# Fitting a Minibinder to a Bacterial RNA Methyltransferase

How does a small protein grip a surface where flexible methionines and aromatic rings lie among charged side chains? Oily groups benefit from being covered, while charges resist losing their water unless they find a partner. This site on a bacterial RNA methyltransferase presents both.

Target sequence: MAYDEGLSFRVEEILADTSAFIAKKMFGGIGYLFRGNMTCGVIQNALIVRLSQQDYQTALQKPNTRKFEMTGKEMRGWLLVDPDGTSDDNDLKNWINSALQFSATLPPK

Starting binder, 82 residues: DEEELTEDEREARKLFKKRLKKSIRKVLGEDIEEEEADKLVKRIMKRAKKILGNAIFNVMMMMGGDMSDKEMKKFVKSVLNQ

The predicted pose of the binder on its target:
């Protein structure tokens, strides 16, 4: 399997009360879109989340987080959280809620 | 990787290529012919996959509709400089 389905199941349980999300499996991962905007996803064993710039700056100081970079360049607002940072259910809920909070500010697609 | 894509994957790839072509024109010139722009898109995608590796390239393809125009331009410039 290309991504941690146990983690994706836990993410989907947290999102179960949100009728506006859509899950899309593609390119060996799974993305969760809120009103057409990607909010979070699971790639291999890591959670990816899209955060406000303020939350992103704070989150980079936490353990088990990594910048998502393309060609050595930071994609600001996009954060990877490794398994030790998502193993606790409350930590996972907090990540997803933070991502939903940002995604709710975006215009629907 | 030209293997069978799902409908969602085809749509995501198509959207990413369209946005990439727009960014290429903003970085290299608006008067580039359509056929040449298409060739540049293919070349940049091939090089990006080589630079990023499959896992990160796949994340990029998944994120493609959610990258800003500024992020797309930064990506194009970065690939061309490597």
């Amino acid at each position: 399997m290309a991504y941690d389905e146990g983690l994706s199941f836990r993410v989907e349980e947290i999102l179960a009360d949100t009728s506006a999300f859509i899950a899309k499996k593609m390119f060996g991962g799974i993305g969760y879109l809120f009103r057409g905007n990607m909010t979070c996803g699971v790639i291999q064993n890591a959670l990816i989340v899209r955060l406000s710039q303020q939350d992103y700056q704070t989150a980079l100081q936490k353990p088990n987080t990594r910048k998502f970079e393309m060609t050595g360049k930071e994609m600001r607002g996009w954060l990877l959280v490794d398994p030790d940072g998502t193993s606790d259910d409350n930590d996972l809920k907090n990540w997803i809620n933070s991502a939903l909070q940002f995604s709710a500010t975006l215009p629907p697609k | 990787d030209e293997e069978e894509l799902t409908e969602d994957e085809r749509e995501a790839r198509k959207l990413f290529k369209k946005r990439l072509k727009k960014s290429i024109r903003k970085v290299l010139g608006e008067d580039i012919e359509e056929e040449e722009a298409d060739k540049l898109v293919k070349r940049i995608m091939k090089r990006a996959k080589k630079i990023l590796g499959n896992a990160i390239f796949n994340v990029m393809m998944m994120m493609g509709g959610d990258m800003s125009d500024k992020e797309m331009k930064k990506f194009v410039k970065s690939v061309l400089n490597q």

Every structure here is modelled, and every verdict on binding is a prediction drawn from that model rather than a measurement. Each trial makes one or more swaps in the baseline, the best binder so far.

## Helices 3 and 4

What happens when p.Val59Ser and p.Met61Leu in helix 3 accompany p.Glu71Asp and p.Lys74Asp in helix 4? Predicted affinity increases, and this becomes the baseline. Ser59 keeps valine's contact with target Phe68 but gives up Ile43. Leu61 and Asp71 inherit their predecessors' target partners, Phe27 and Met75, while Asp74 loses lysine's hydrogen bond to the backbone of target Glu74.

Meanwhile, binder Met62 reaches target Gly29, and binder Met63 reaches target Ile48. Helix 3 may be settling more snugly, though no single swap can take the credit.

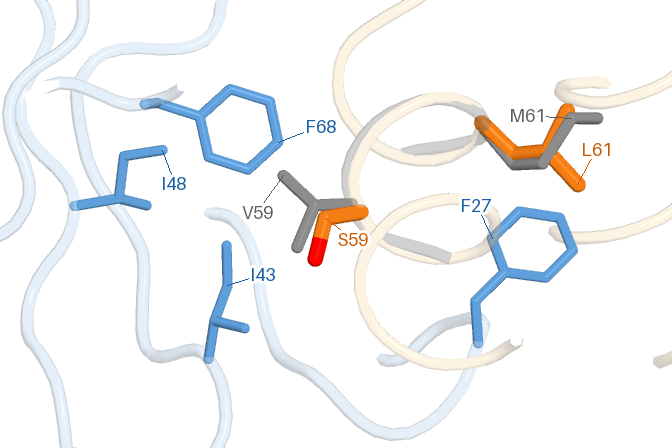
The swaps p.Val59Ser and p.Met61Leu near target Phe27, Ile43 and Phe68, with old side chains gray, new ones orange and target residues blue. Dashes in these pictures mark polar contacts in a single prediction; the text follows the consensus of the predictions, so the two can differ.

What does a long, charged side chain do in helix 3, with p.Ala55Lys? Predicted affinity holds about level, so the baseline stays. Lysine, like alanine, only grazes target Gln44, and binder Ser78 no longer rests against target Thr71.

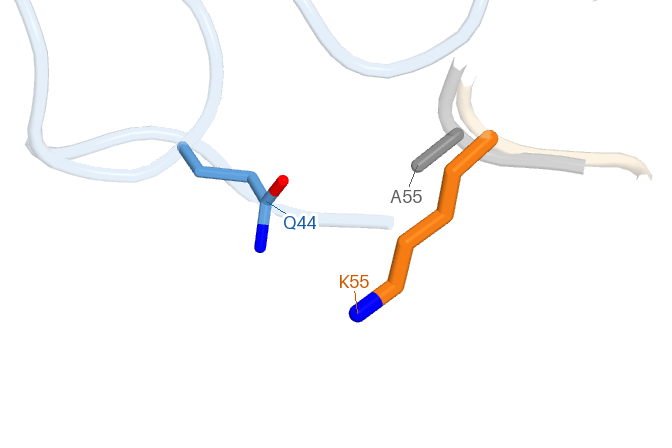
The swap p.Ala55Lys beside target Gln44.

## Helix 1, helix 3 and the adjoining loop

How does the binder take p.Asn58Asp in helix 3 with p.Asp66Pro in the following loop? The modelled interface deteriorates sharply, leaving no reliable bound arrangement. In the baseline, Asn58 lies against target Phe27. Asp66 forms salt bridges with target Arg50 and Lys109 and a hydrogen bond to the backbone of target Met38. Proline removes that charge and constrains the loop, a plausible cause, though a new charge beside Phe27 could also hurt.

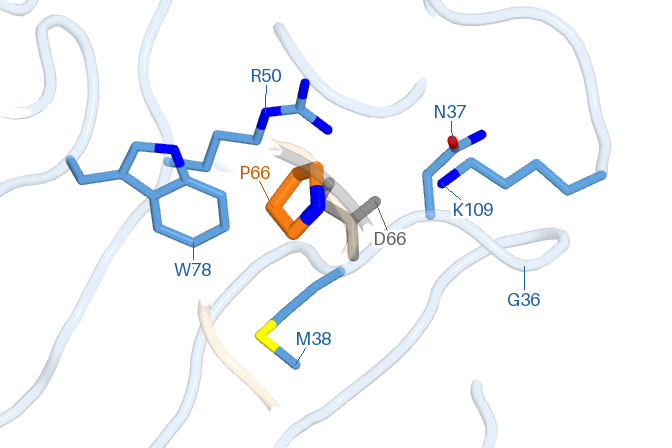
The swap p.Asp66Pro, overlaid on the baseline pose near target Met38, Arg50 and Lys109.

And p.Arg13His, in helix 1? Expected binding is essentially unchanged, and the swap is not kept. Both side chains merely brush target Phe27, so there is probably little to gain or lose.

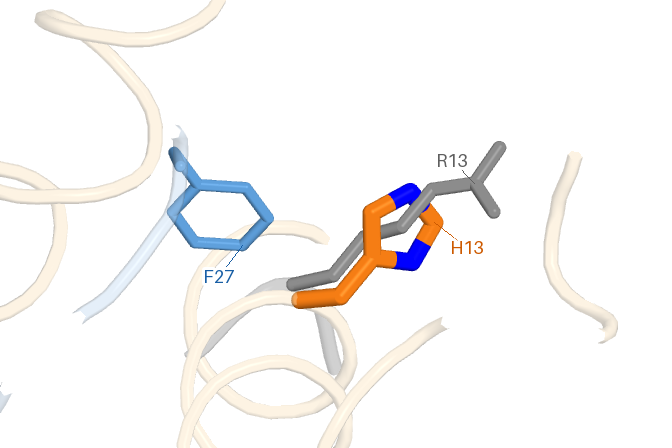
The swap p.Arg13His beside target Phe27.

What if p.Asn58Asp comes with p.Met62Phe, p.Asp66Gly and p.Asp71Glu? This is expected to be a far weaker binder, and its position on the target is uncertain. Baseline Met62 fits among target Met26, Gly29, Ile30 and Ile43, where a rigid ring may not go. Glycine also cannot make Asp66's salt bridges, so the causes remain entangled.

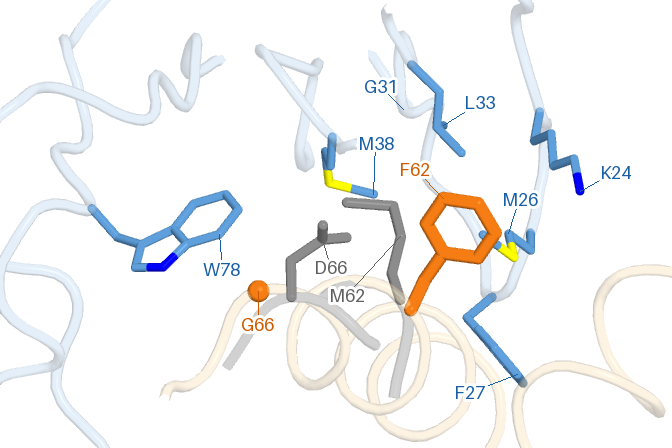
The swaps p.Met62Phe and p.Asp66Gly, overlaid on the baseline pose near target Met26, Met38 and Trp78.

Where do p.Ala55Ile, p.Ser59Glu, p.Leu61Gly and p.Ser78Ala lead? Predicted affinity decreases steeply, with no dependable model of the complex. The old contacts suggest reasons: glutamate brings charge to a position facing target Phe68, glycine removes the side chain covering target Phe27, and alanine lacks the hydroxyl with which Ser78 bonds to target Thr71.

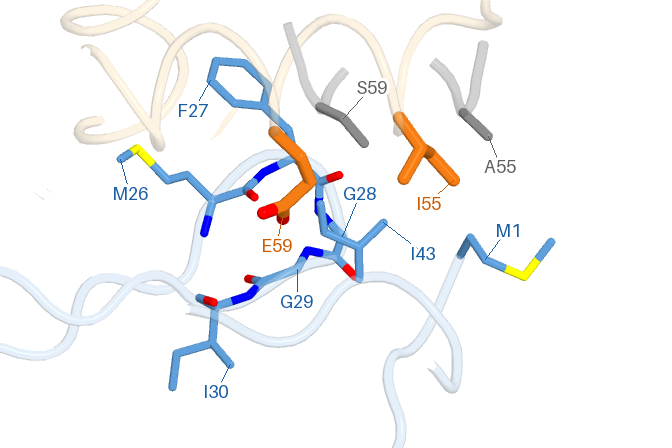
The swaps p.Ser59Glu and p.Ala55Ile, overlaid on the baseline pose near target Phe27, Ile30 and Ile43.

What about trading charge for an oily chain in helix 1, with p.Glu9Met alone? The modelled interface deteriorates severely, and the binder cannot be placed with confidence. Glu9 lies along target Met26 and Phe27 and hydrogen-bonds to the Phe27 backbone. Methionine could supply packing but is a poor hydrogen-bond partner, which suggests that this bond helps anchor the helix.

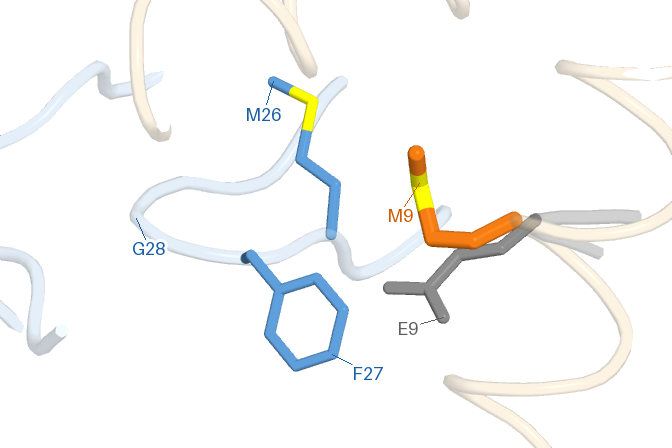
The swap p.Glu9Met beside target Met26, Phe27 and Gly28.

## The methionine-rich patch and its surroundings

How does p.Met60Leu fare in helix 3? The modelled interface improves, giving a new baseline. Methionine touches target Met70, and leucine keeps that contact while adding target Phe68. Its branched, less flexible side chain probably fits this hydrophobic patch more closely.

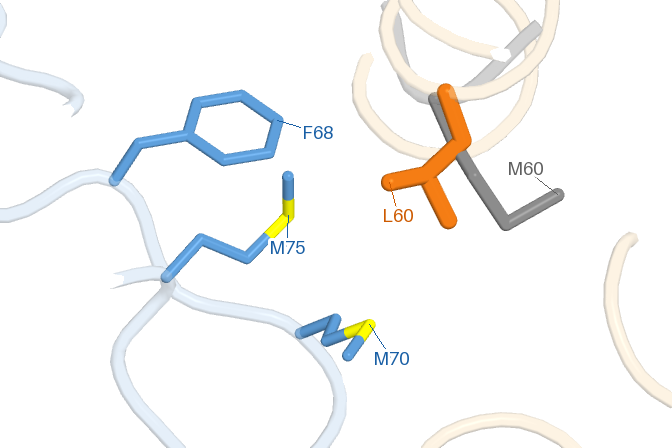
The swap p.Met60Leu among target Phe68, Met70 and Met75.

What follows from p.Arg13Gln, p.Leu52Met, p.Ile56Met and p.Asp66Met together? A much weaker binder is expected. Gln13 still skims target Phe27, Met52 retains target Met70 and Thr71, and Met56 settles against target Phe68. The larger change is at binder Met66, which touches target Leu33, Asn37 and Met38 but loses aspartate's salt bridges and hydrogen bonds. Binder Gly65 also loses its backbone bond to target Lys109. Packing seems a poor substitute for this polar network.

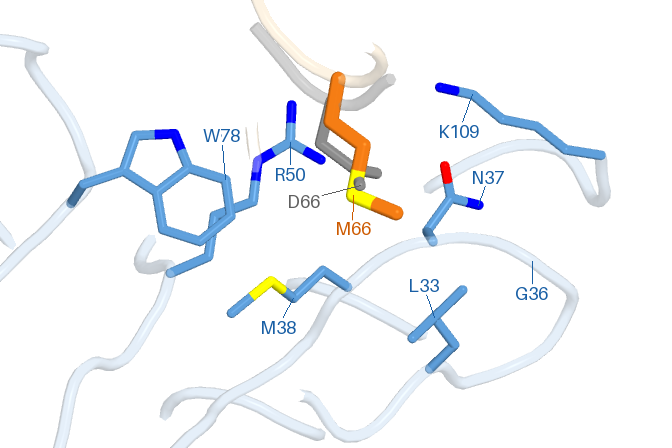
The swap p.Asp66Met near target Leu33, Met38, Arg50 and Lys109.

Does pairing p.Glu4Asn with p.Ala55Lys make a difference? Predicted affinity hardly moves, and neither swap is kept. Binder position 4, in the opening loop, has no lasting target contact either way. Lys55 now leans on target Gln44, while binder Met63 slips away from target Met38.

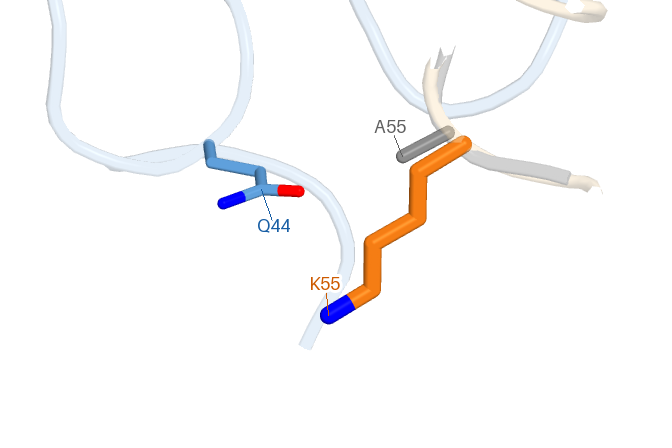
The swap p.Ala55Lys next to target Gln44.

What of p.Glu9Met combined with p.Leu61Met, p.Asp66Asn and p.Asp71Glu? Predicted affinity decreases greatly, and no trustworthy placement emerges. Replacing Glu9, with its bond to target Phe27, is damaging alone and may suffice here. Asparagine also removes the charge facing target Arg50 and Lys109.

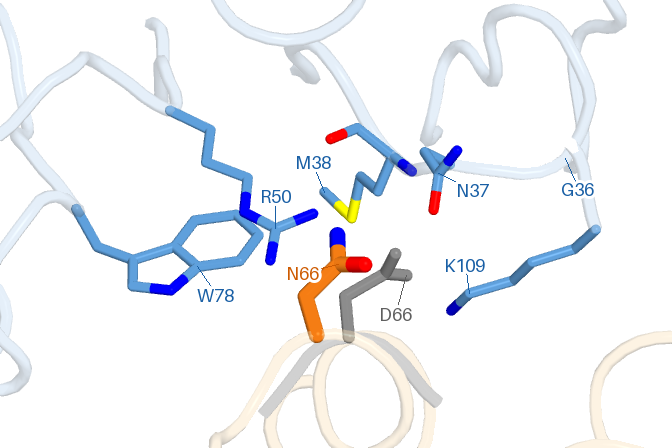
The swap p.Asp66Asn, overlaid on the baseline pose near target Met38, Arg50 and Lys109.

How does leucine for methionine play out in the loop, as p.Met67Leu? This is expected to be a weaker binder. Leu67 keeps target Met75 and adds Trp78, while binder Met63 loses target Met75. Leucine may disturb its neighbour, but other binder residues gain packing, so the contacts do not clearly explain the result.

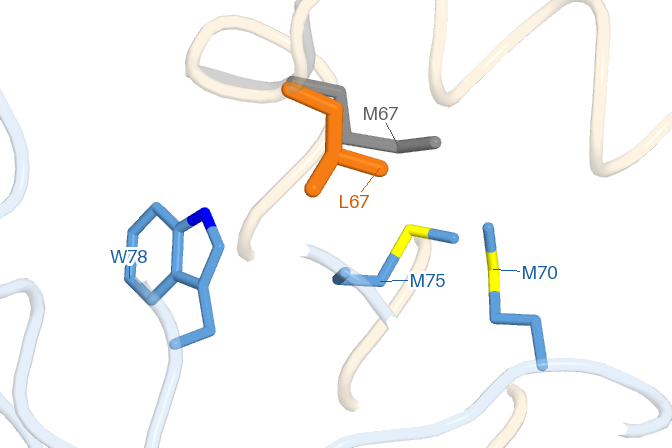
The swap p.Met67Leu among target Met70, Met75 and Trp78.

What do p.Leu52Ala, p.Leu60Val, p.Leu61Met and p.Asp66Asn produce? The modelled interface deteriorates markedly. Val60 keeps leucine's partners, but Ala52 in helix 2 loses target Thr71, and Met61 leaves target Phe27. Asn66 hydrogen-bonds to target Arg50 yet lacks the salt bridges and the bond to target Met38. Lost packing and lost charge may both contribute.

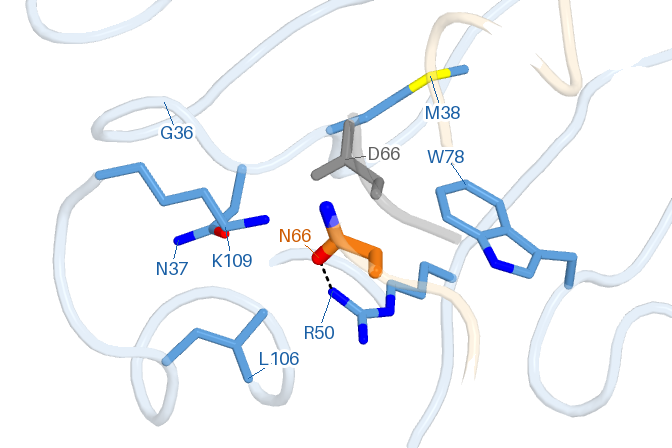
The swap p.Asp66Asn near target Met38, Arg50, Trp78 and Lys109.

## The helix 3 face and its rim

How are p.Asp8Leu, p.Ile56Asn, p.Leu60Tyr and p.Met63Lys received? Predicted affinity decreases drastically, and the bound arrangement is unresolved. Baseline Met63 nestles among target Met38, Ile48, Phe68, Met75 and Trp78, where burying lysine's charge would probably be costly. Tyrosine may also crowd Leu60's space, and leucine removes a negative charge beside target Lys24.

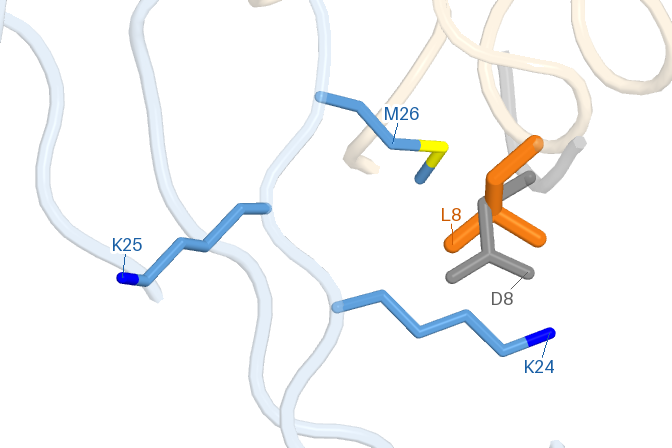
The swap p.Asp8Leu, overlaid on the baseline pose near target Lys24, Lys25 and Met26.

And the combination of p.Leu5Met, p.Ser59Lys, p.Met62Lys and p.Asp71Ser? It is expected to bind far more weakly, with no convincing fit to the target. Lysines replace Ser59, which faces target Phe68, and Met62, which sits against target Met26, Ile30 and Ile43. Charge on this nonpolar surface is a likely cause, though neither swap is tested alone.

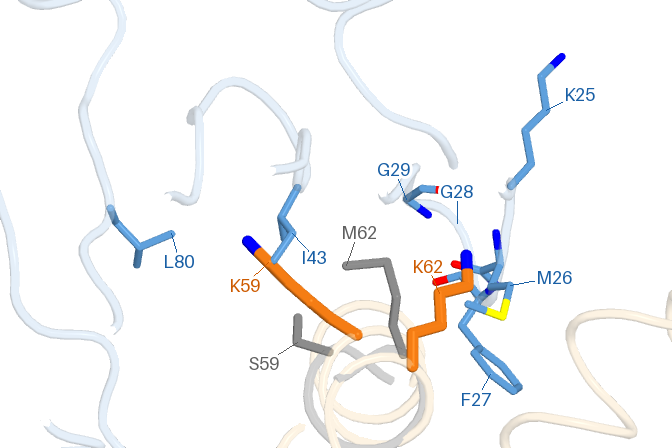
The swaps p.Met62Lys and p.Ser59Lys, overlaid on the baseline pose near target Met26, Phe27 and Ile43.

What happens when p.Ala55Lys joins p.Phe75Leu in helix 4? Predicted affinity increases, and both swaps enter the baseline. Lys55 now rests on target Gln44 and hydrogen-bonds to it, Leu75 keeps phenylalanine's contact with target Met70, and binder Asp66 gains target Asn37. Since Lys55 makes little difference in earlier trials, the gain may come from Leu75 or from the pairing.

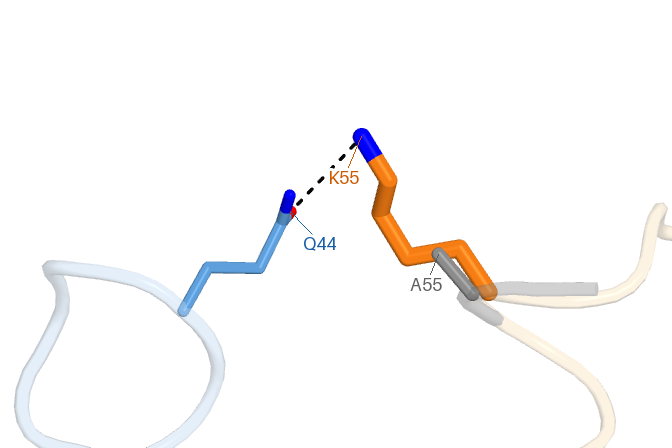
The swap p.Ala55Lys with target Gln44.

## The whole interface

That design is the best overall, and is expected to be a far stronger binder than the start. Its confidently modelled complex carries p.Ala55Lys, p.Val59Ser, p.Met60Leu, p.Met61Leu, p.Glu71Asp, p.Lys74Asp and p.Phe75Leu.

Final sequence: DEEELTEDEREARKLFKKRLKKSIRKVLGEDIEEEEADKLVKRIMKRAKKILGNKIFNSLLMMGGDMSDKDMKDLVKSVLNQ

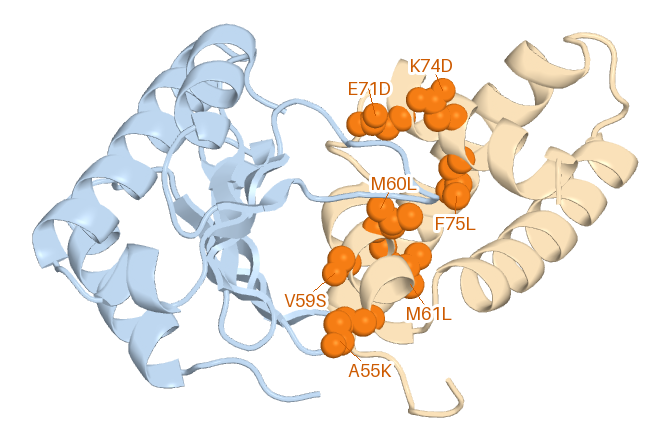
The final complex, with the target pale blue, the binder pale orange and side chains that differ from the start as orange spheres.

So what does this target want? The predictions favor a hydrophobic centre: binder Met62 and Met63 against the target's strands, Leu61 on target Phe27, and Leu52, Leu60 and Leu75 around target Met70. Of the gains, only Leu60's is isolated.

They also favor polar anchors around that centre. Binder Glu9 bonds to the target backbone, Ser78 to target Thr71 and Lys55 to target Gln44, while Asp66 pairs with target Arg50 and Lys109. Every variant lacking Asp66 fares far worse, although each carries other swaps too.

The predictions argue against making Glu9 or Asp66 oily or neutral, against leucine in place of binder Met67 and, more tentatively, against charge at binder positions 59, 62 and 63.